The target is a DUF4287 domain-containing protein from the Terrabacteria group: MAKSKAGSRSIKEETVKAKTGKGWDEWFSILDQWDVKEQGHTKTAAYLRSQYALSPWWSQAVTARYEWEHGLKQAESD

The starting binder is an antibody Fv: VH: EVQLVQSGAEVKKPGASVKVSCKASGFTFAVMDMHWVRQRPGQGLEWIGWIYPIDGKTMFDPKFQGKARITVDASISTAYLELSRLRSDDTAVYYCSRVGLNYWGQGTLVTVSS VL: AVVMTQTPLSLPVTLGQPASISCKSSQSLLDSEGYNSLNWFQQRPGQSPKRLIYLGDSRDSGVPDRFSGSGSGTDFTLKISRVEAEDLGVYYCWQSMGGRITFGQGTKLEIK

Co-folded model of the target and the binder:
């Protein structure tokens, strides 16, 4: 599967904190408690917009970064 | 198991202040916004605000700006609501809840009477 | 501020029959991906609120399938297909857009 947010994997800690108010470890701790695997990408991004007021772009970037770091969206193209 | 356990009922006179606590367990407290909501007798729910425990950032309903103060002590996984200059119409049950509002404390009755 | 308006405010029911509650928002709650920032609570007498529905139509864990959420944009409905005694209480819709929360007035579901 092609990576939907290839640039988000290179986004530094200070950038995500400045733009979203939280660092990567904070976002990962939040999403660890959401069950991203069961909920899926689009619902996870929607939850981040709805409950955490993330912008559409950042909701996708945070979700995608989490999935890549946790092996949920790695190059398992099938 | 997620739990939110609040401090006990309070009786106050008009003009006083009150501080209600909410101790959390069963989740990573530091990264979850903590909300406060009140319910006056026989009435609906009113959102007060939230706090992000890591950096202490808050957001309030304008009605409670300057009236309510929300703080945390992350070392004991506890959020606090402080209300100042209490009036009789501040009599209500005060609830804490975690972001998403899917887990709630048991509520704390604050009674303000002369 | 986003204003949430529920109708009816009181809903007398007969056990075993369906019930339907309307919620209207002053602004659209629909995002660009087709999800609505609309949620429903149940509050049984003497208890804390309990989330039933989030993102417009997603049931929370442990919520019976007789509860369903529907609607989009500004108009939403909570339905109970067959009312049971434990369903009596007050139901609230609420929105969470922009990190601020507003609640509907509540709808009291009570026996005829």

The site is mostly helical, running roughly from K22 to P56. Target residues carry no prefix, while H: and L: mark the antibody's heavy and light chains, each numbered sequentially. Every structure and binding verdict here is computed rather than measured.

The first trial is H:I54V, in CDR-H2, where isoleucine rests against E26. Does it improve or worsen predicted binding?

Prediction: It worsens it greatly. The model cannot place the variant reliably. Valine is one carbon shorter and may not reach E26.

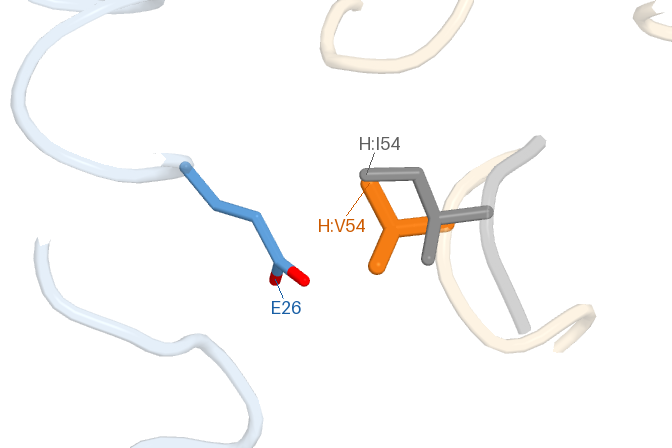
H:I54V beside E26, overlaid on the parent's pose, with the old side chain gray, the new one orange and target residues blue. Throughout, dashed lines are the polar contacts of just the one model drawn; the description keeps to bonds found in a majority of the models.

The next trial combines H:R98K, L:S96T and L:G99S. H:R98 grazes Q33, L:S96 hydrogen-bonds to S50 and Q51, and L:G99 brushes A53. Is this a gain or a loss?

Prediction: Seemingly a large loss. No dependable pose emerges, and the swaps cannot be judged separately.

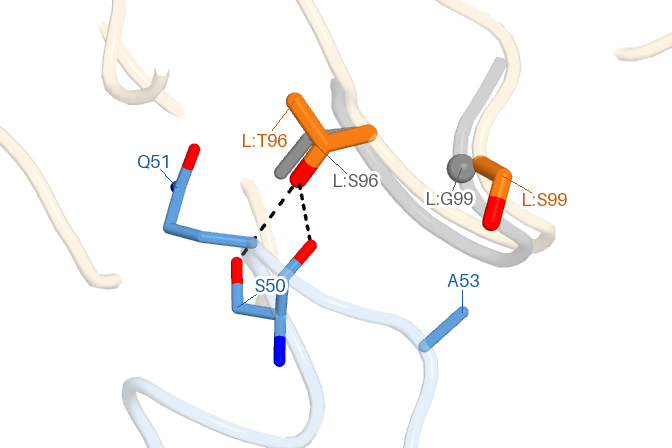
L:S96T and L:G99S with S50, Q51 and A53.

H:V31 lies against E26, S29 and I30, while H:R98 and L:N39 skim Q33 and Q51 respectively. Do H:V31L, H:R98Y and L:N39Y together hurt or help?

Prediction: They hurt badly, leaving the pose uncertain. Larger or bulkier side chains may crowd the interface, but no single swap can be blamed.

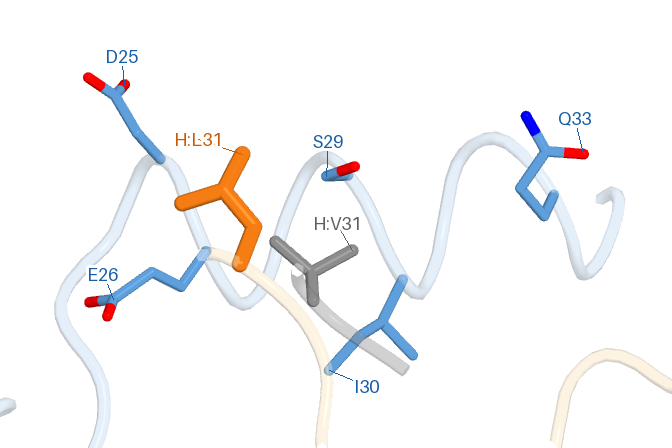
H:V31L with D25, E26, S29, I30 and Q33.

H:I54 touches E26, H:N102 makes no lasting contact, and L:G99 brushes A53. Are H:I54L, H:N102D and L:G99R likely to make the binder stickier?

Prediction: Yes, likely stickier. H:L54 keeps the E26 contact, and H:D102 stays off the target. L:R99 lies against Y52 and A53, though close to the similarly positive K22. Its added packing may outweigh that repulsion, but the credit belongs to the group. All three swaps enter the parent sequence.

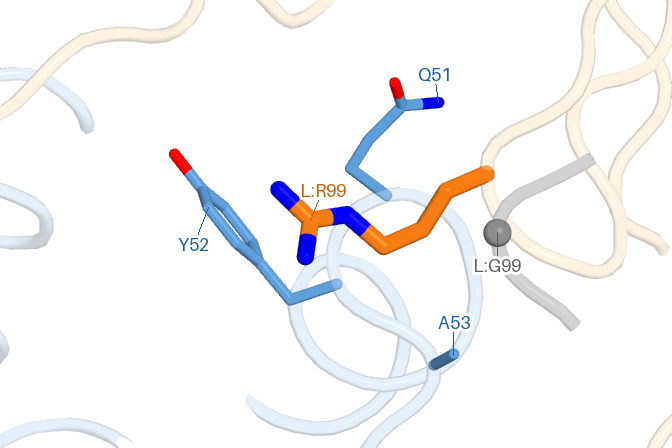
L:G99R with Q51, Y52 and A53.

In CDR-H1, H:M32 leans on Q33. True or false: H:M32I is predicted to bind less tightly than the parent sequence?

Prediction: False; it binds more tightly. Isoleucine keeps Q33 and adds I30, suggesting that a branched hydrophobic side chain fits this helix face better than flexible methionine. The swap is carried forward.

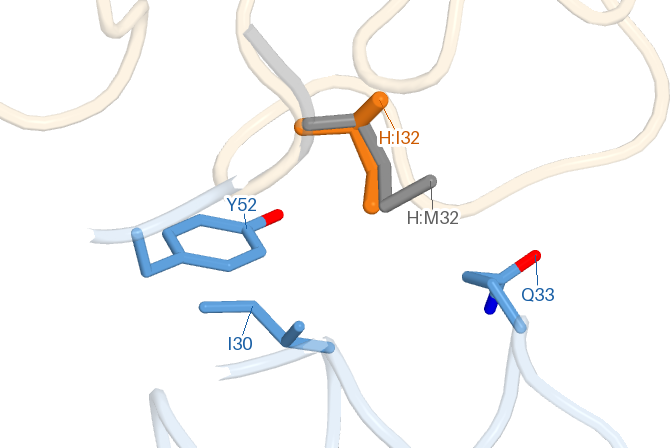
H:M32I with I30, Q33 and Y52.

In CDR-H3, H:V99 sits against Q51 and Y52. Is H:V99I worse at binding than the parent sequence in the model?

Prediction: Yes, it is worse. Isoleucine touches the same residues. Elsewhere, H:Y52 gains packing with E26 and L:S96 loses a hydrogen bond to S50. The extra carbon may strain a snug fit, though the contacts do not settle this.

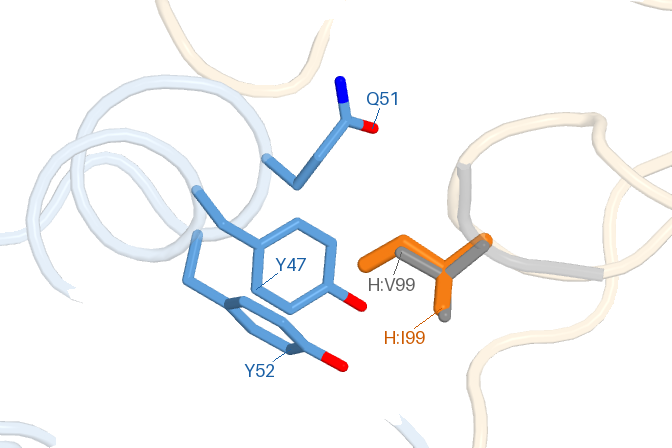
H:V99I with Y47, Q51 and Y52.

In CDR-L3, L:S96 hydrogen-bonds to Q51 and to both the backbone and side chain of S50. Does L:S96V improve or worsen predicted binding?

Prediction: It improves it. Valine gives up those bonds and nestles against Q51. Burying a hydroxyl costs it its bonds to water, so nonpolar packing may be the better bargain here. The swap joins the parent sequence.

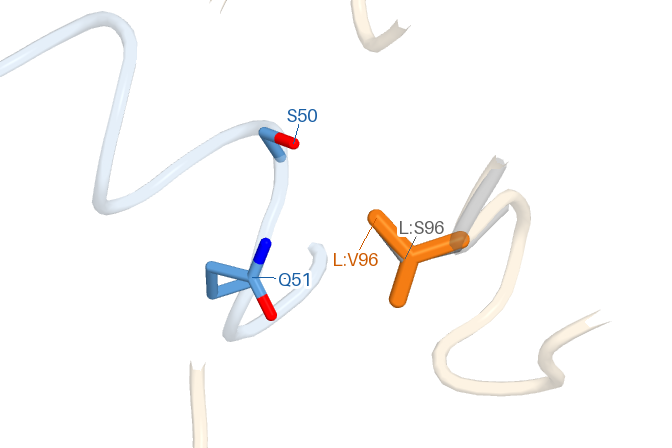
L:S96V with S50 and Q51.

In CDR-L1, L:E33 lies along R49. Is L:E33W a gain or a loss?

Prediction: Seemingly a loss. Tryptophan still touches R49, but neighboring L:D31 stops packing against it. Trading a negative charge for a bulky ring probably suits this arginine poorly.

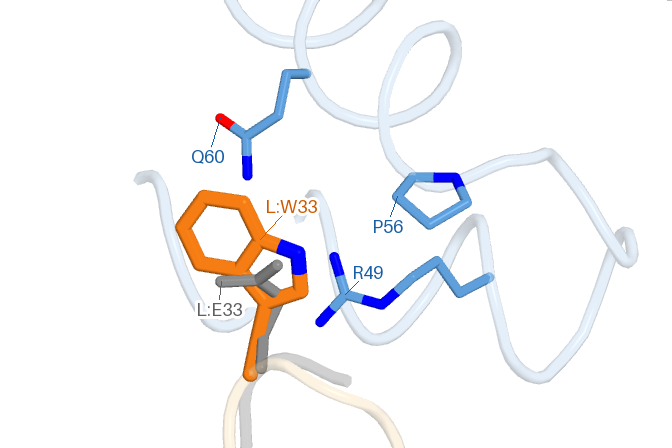
L:E33W with R49, P56 and Q60.

H:V99 meets Q51 and Y52, the H:G100 backbone hydrogen-bonds to Q51, and L:R99 contacts Y52 and A53. Do H:V99W, H:G100Q and L:R99F hurt or help?

Prediction: They hurt severely, and no trustworthy complex forms in the model. Extra CDR-H3 bulk may leave too little room for Q51 and Y52, although the swaps are not separated.

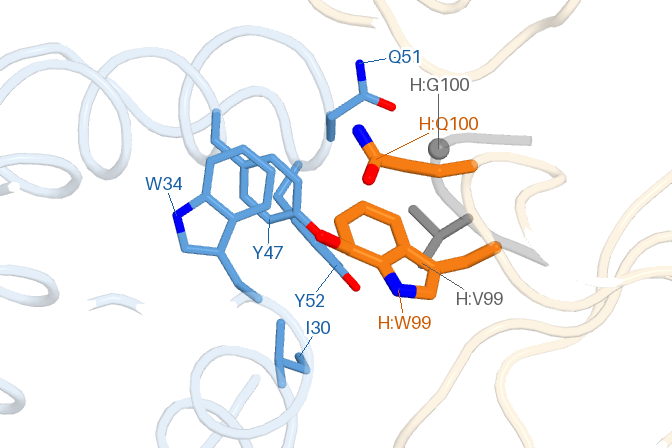
H:V99W and H:G100Q with I30, W34, Y47, Q51 and Y52.

In CDR-L1, L:Y35 hydrogen-bonds to T42 and covers T42, K43 and A46. Is L:Y35Q likely to make the binder stickier?

Prediction: No, likely unchanged. Glutamine retains only A46. L:D31 loses packing with R49 and L:S37 its bond to S50, while L:E33 gains P56. The contacts do not explain why these losses cost so little. Tyrosine stays.

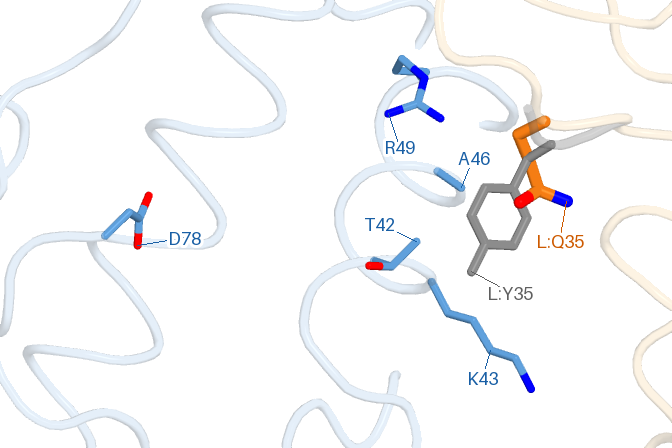
L:Y35Q with T42, K43, A46, R49 and D78.

H:I32 touches I30 and Q33. True or false: H:I32L is predicted to bind less tightly than the parent sequence?

Prediction: False; binding is roughly equal. Leucine keeps both partners, while H:T28 gains a hydrogen bond to Q33 and H:V31 loses E26. Either branched isomer apparently fills the space, and isoleucine remains.

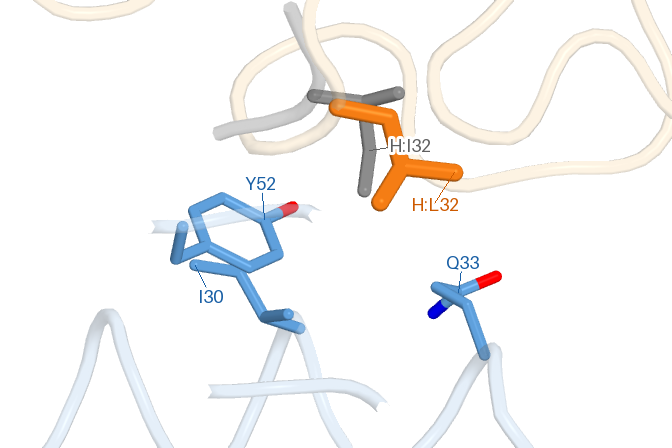
H:I32L with I30, Q33 and Y52.

The framework residue L:Y54 rests against W34 and Q39 and hydrogen-bonds to Q39. Is L:Y54T worse than the parent sequence in the model?

Prediction: Yes, far worse. Threonine makes no lasting target contact, and L:Y35 slips off K43. Threonine keeps a hydroxyl but presumably lacks the ring's reach and broad surface.

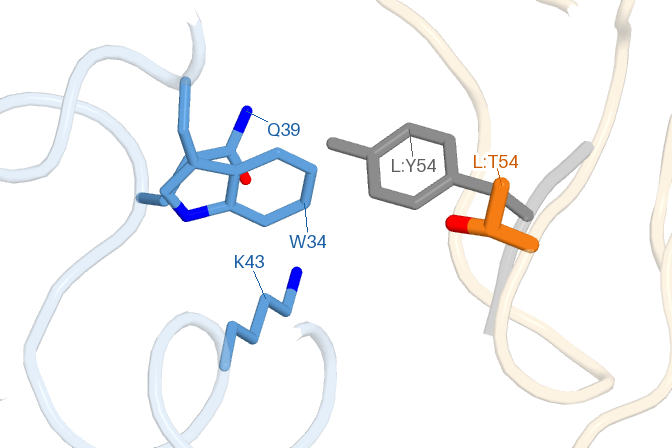
L:Y54T with W34, Q39 and K43.

In CDR-L2, L:L55 presses against K43 and A46. Does L:L55P improve or worsen predicted binding?

Prediction: It worsens it sharply. Proline merely grazes S50. L:Y35 loses K43 and its T42 bond, and H:V31 loses E26. New contacts from H:T28 to Q33 and L:E33 to P56 do not compensate. Proline probably leaves a hydrophobic gap and may distort the loop.

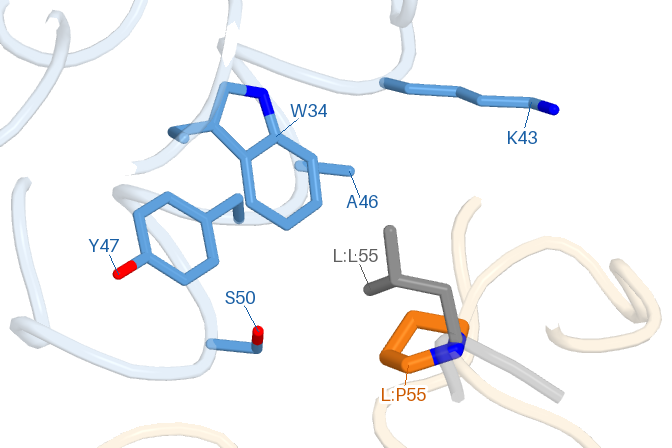
L:L55P with W34, K43, A46, Y47 and S50.

H:V31 contacts E26, S29 and I30. H:Y52 touches K22 and hydrogen-bonds to E26, and L:S58 hydrogen-bonds to K43. Is combining H:V31L, H:Y52F and L:S58R a gain or a loss?

Prediction: Seemingly a heavy loss, with no reliable placement. Phenylalanine lacks the hydroxyl that bonds to E26, arginine may repel K43, and leucine may crowd the helix. Any of these could contribute.

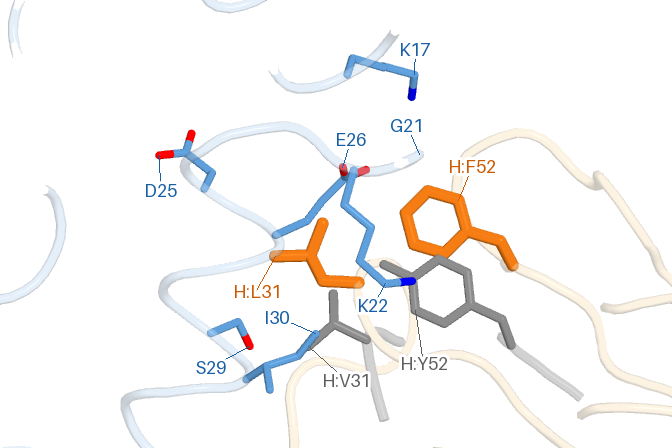
H:V31L and H:Y52F with K17, G21, K22, D25, E26, S29 and I30.

H:A30 and L:G56 have no persistent target contact, while H:V99 meets Q51 and Y52. Do H:A30L, H:V99I and L:G56A hurt or help?

Prediction: They hurt. H:L30 and L:A56 stay off the target, and H:I99 keeps valine's partners. H:T28 gains a bond to Q33, but H:I32 loses I30 and L:Y35 loses K43. H:V99I is unfavorable alone, so it plausibly contributes here.

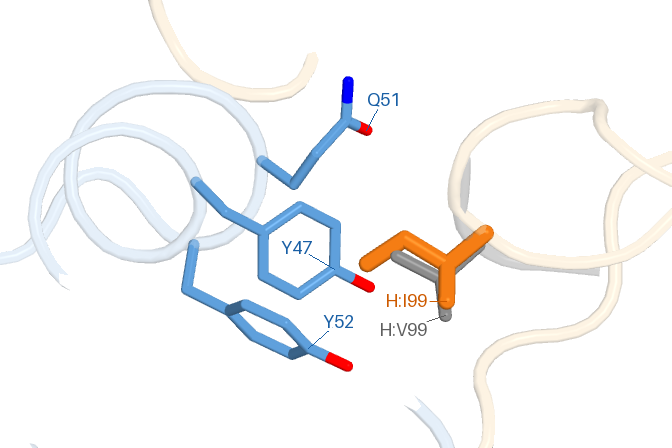
H:V99I with Y47, Q51 and Y52.

The best design carries H:M32I, H:I54L, H:N102D, L:S96V and L:G99R. It has a confidently modelled interface and is predicted to bind far better than the start: VH: EVQLVQSGAEVKKPGASVKVSCKASGFTFAVIDMHWVRQRPGQGLEWIGWIYPLDGKTMFDPKFQGKARITVDASISTAYLELSRLRSDDTAVYYCSRVGLDYWGQGTLVTVSS VL: AVVMTQTPLSLPVTLGQPASISCKSSQSLLDSEGYNSLNWFQQRPGQSPKRLIYLGDSRDSGVPDRFSGSGSGTDFTLKISRVEAEDLGVYYCWQVMGRRITFGQGTKLEIK

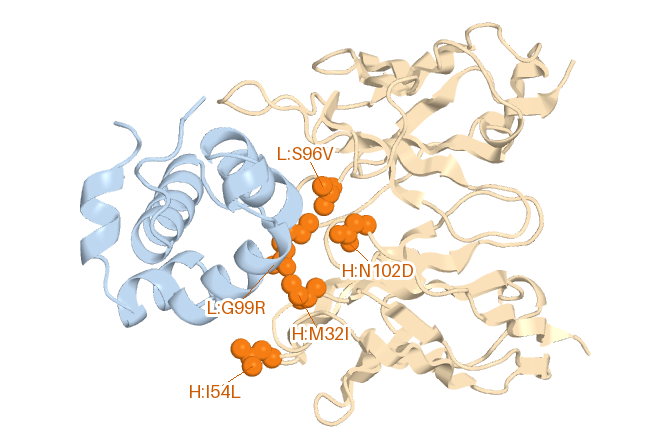
The final complex, with the target pale blue, the binder pale orange and the changed side chains as orange spheres.

For this target, the predictions favor closely fitted hydrophobic side chains. That means isoleucine or leucine at H:32 against I30 and Q33, and the same choice at H:54 against E26. Valine suits H:99 and L:96 around Q51. Tyrosine at L:54 serves W34 and Q39, and leucine at L:55 serves K43 and A46.

Polar partners surround this packing. Acidic L:D31 and L:E33 flank R49, while H:Y52 bonds to E26, L:S58 to K43 and the H:G100 backbone to Q51. L:R99 and H:V31 also contact the target, though their value is never isolated. L:35 accepts glutamine as well as tyrosine.

The predictions discourage shortening H:54 or L:54, enlarging H:99, and placing proline at L:55 or tryptophan at L:33.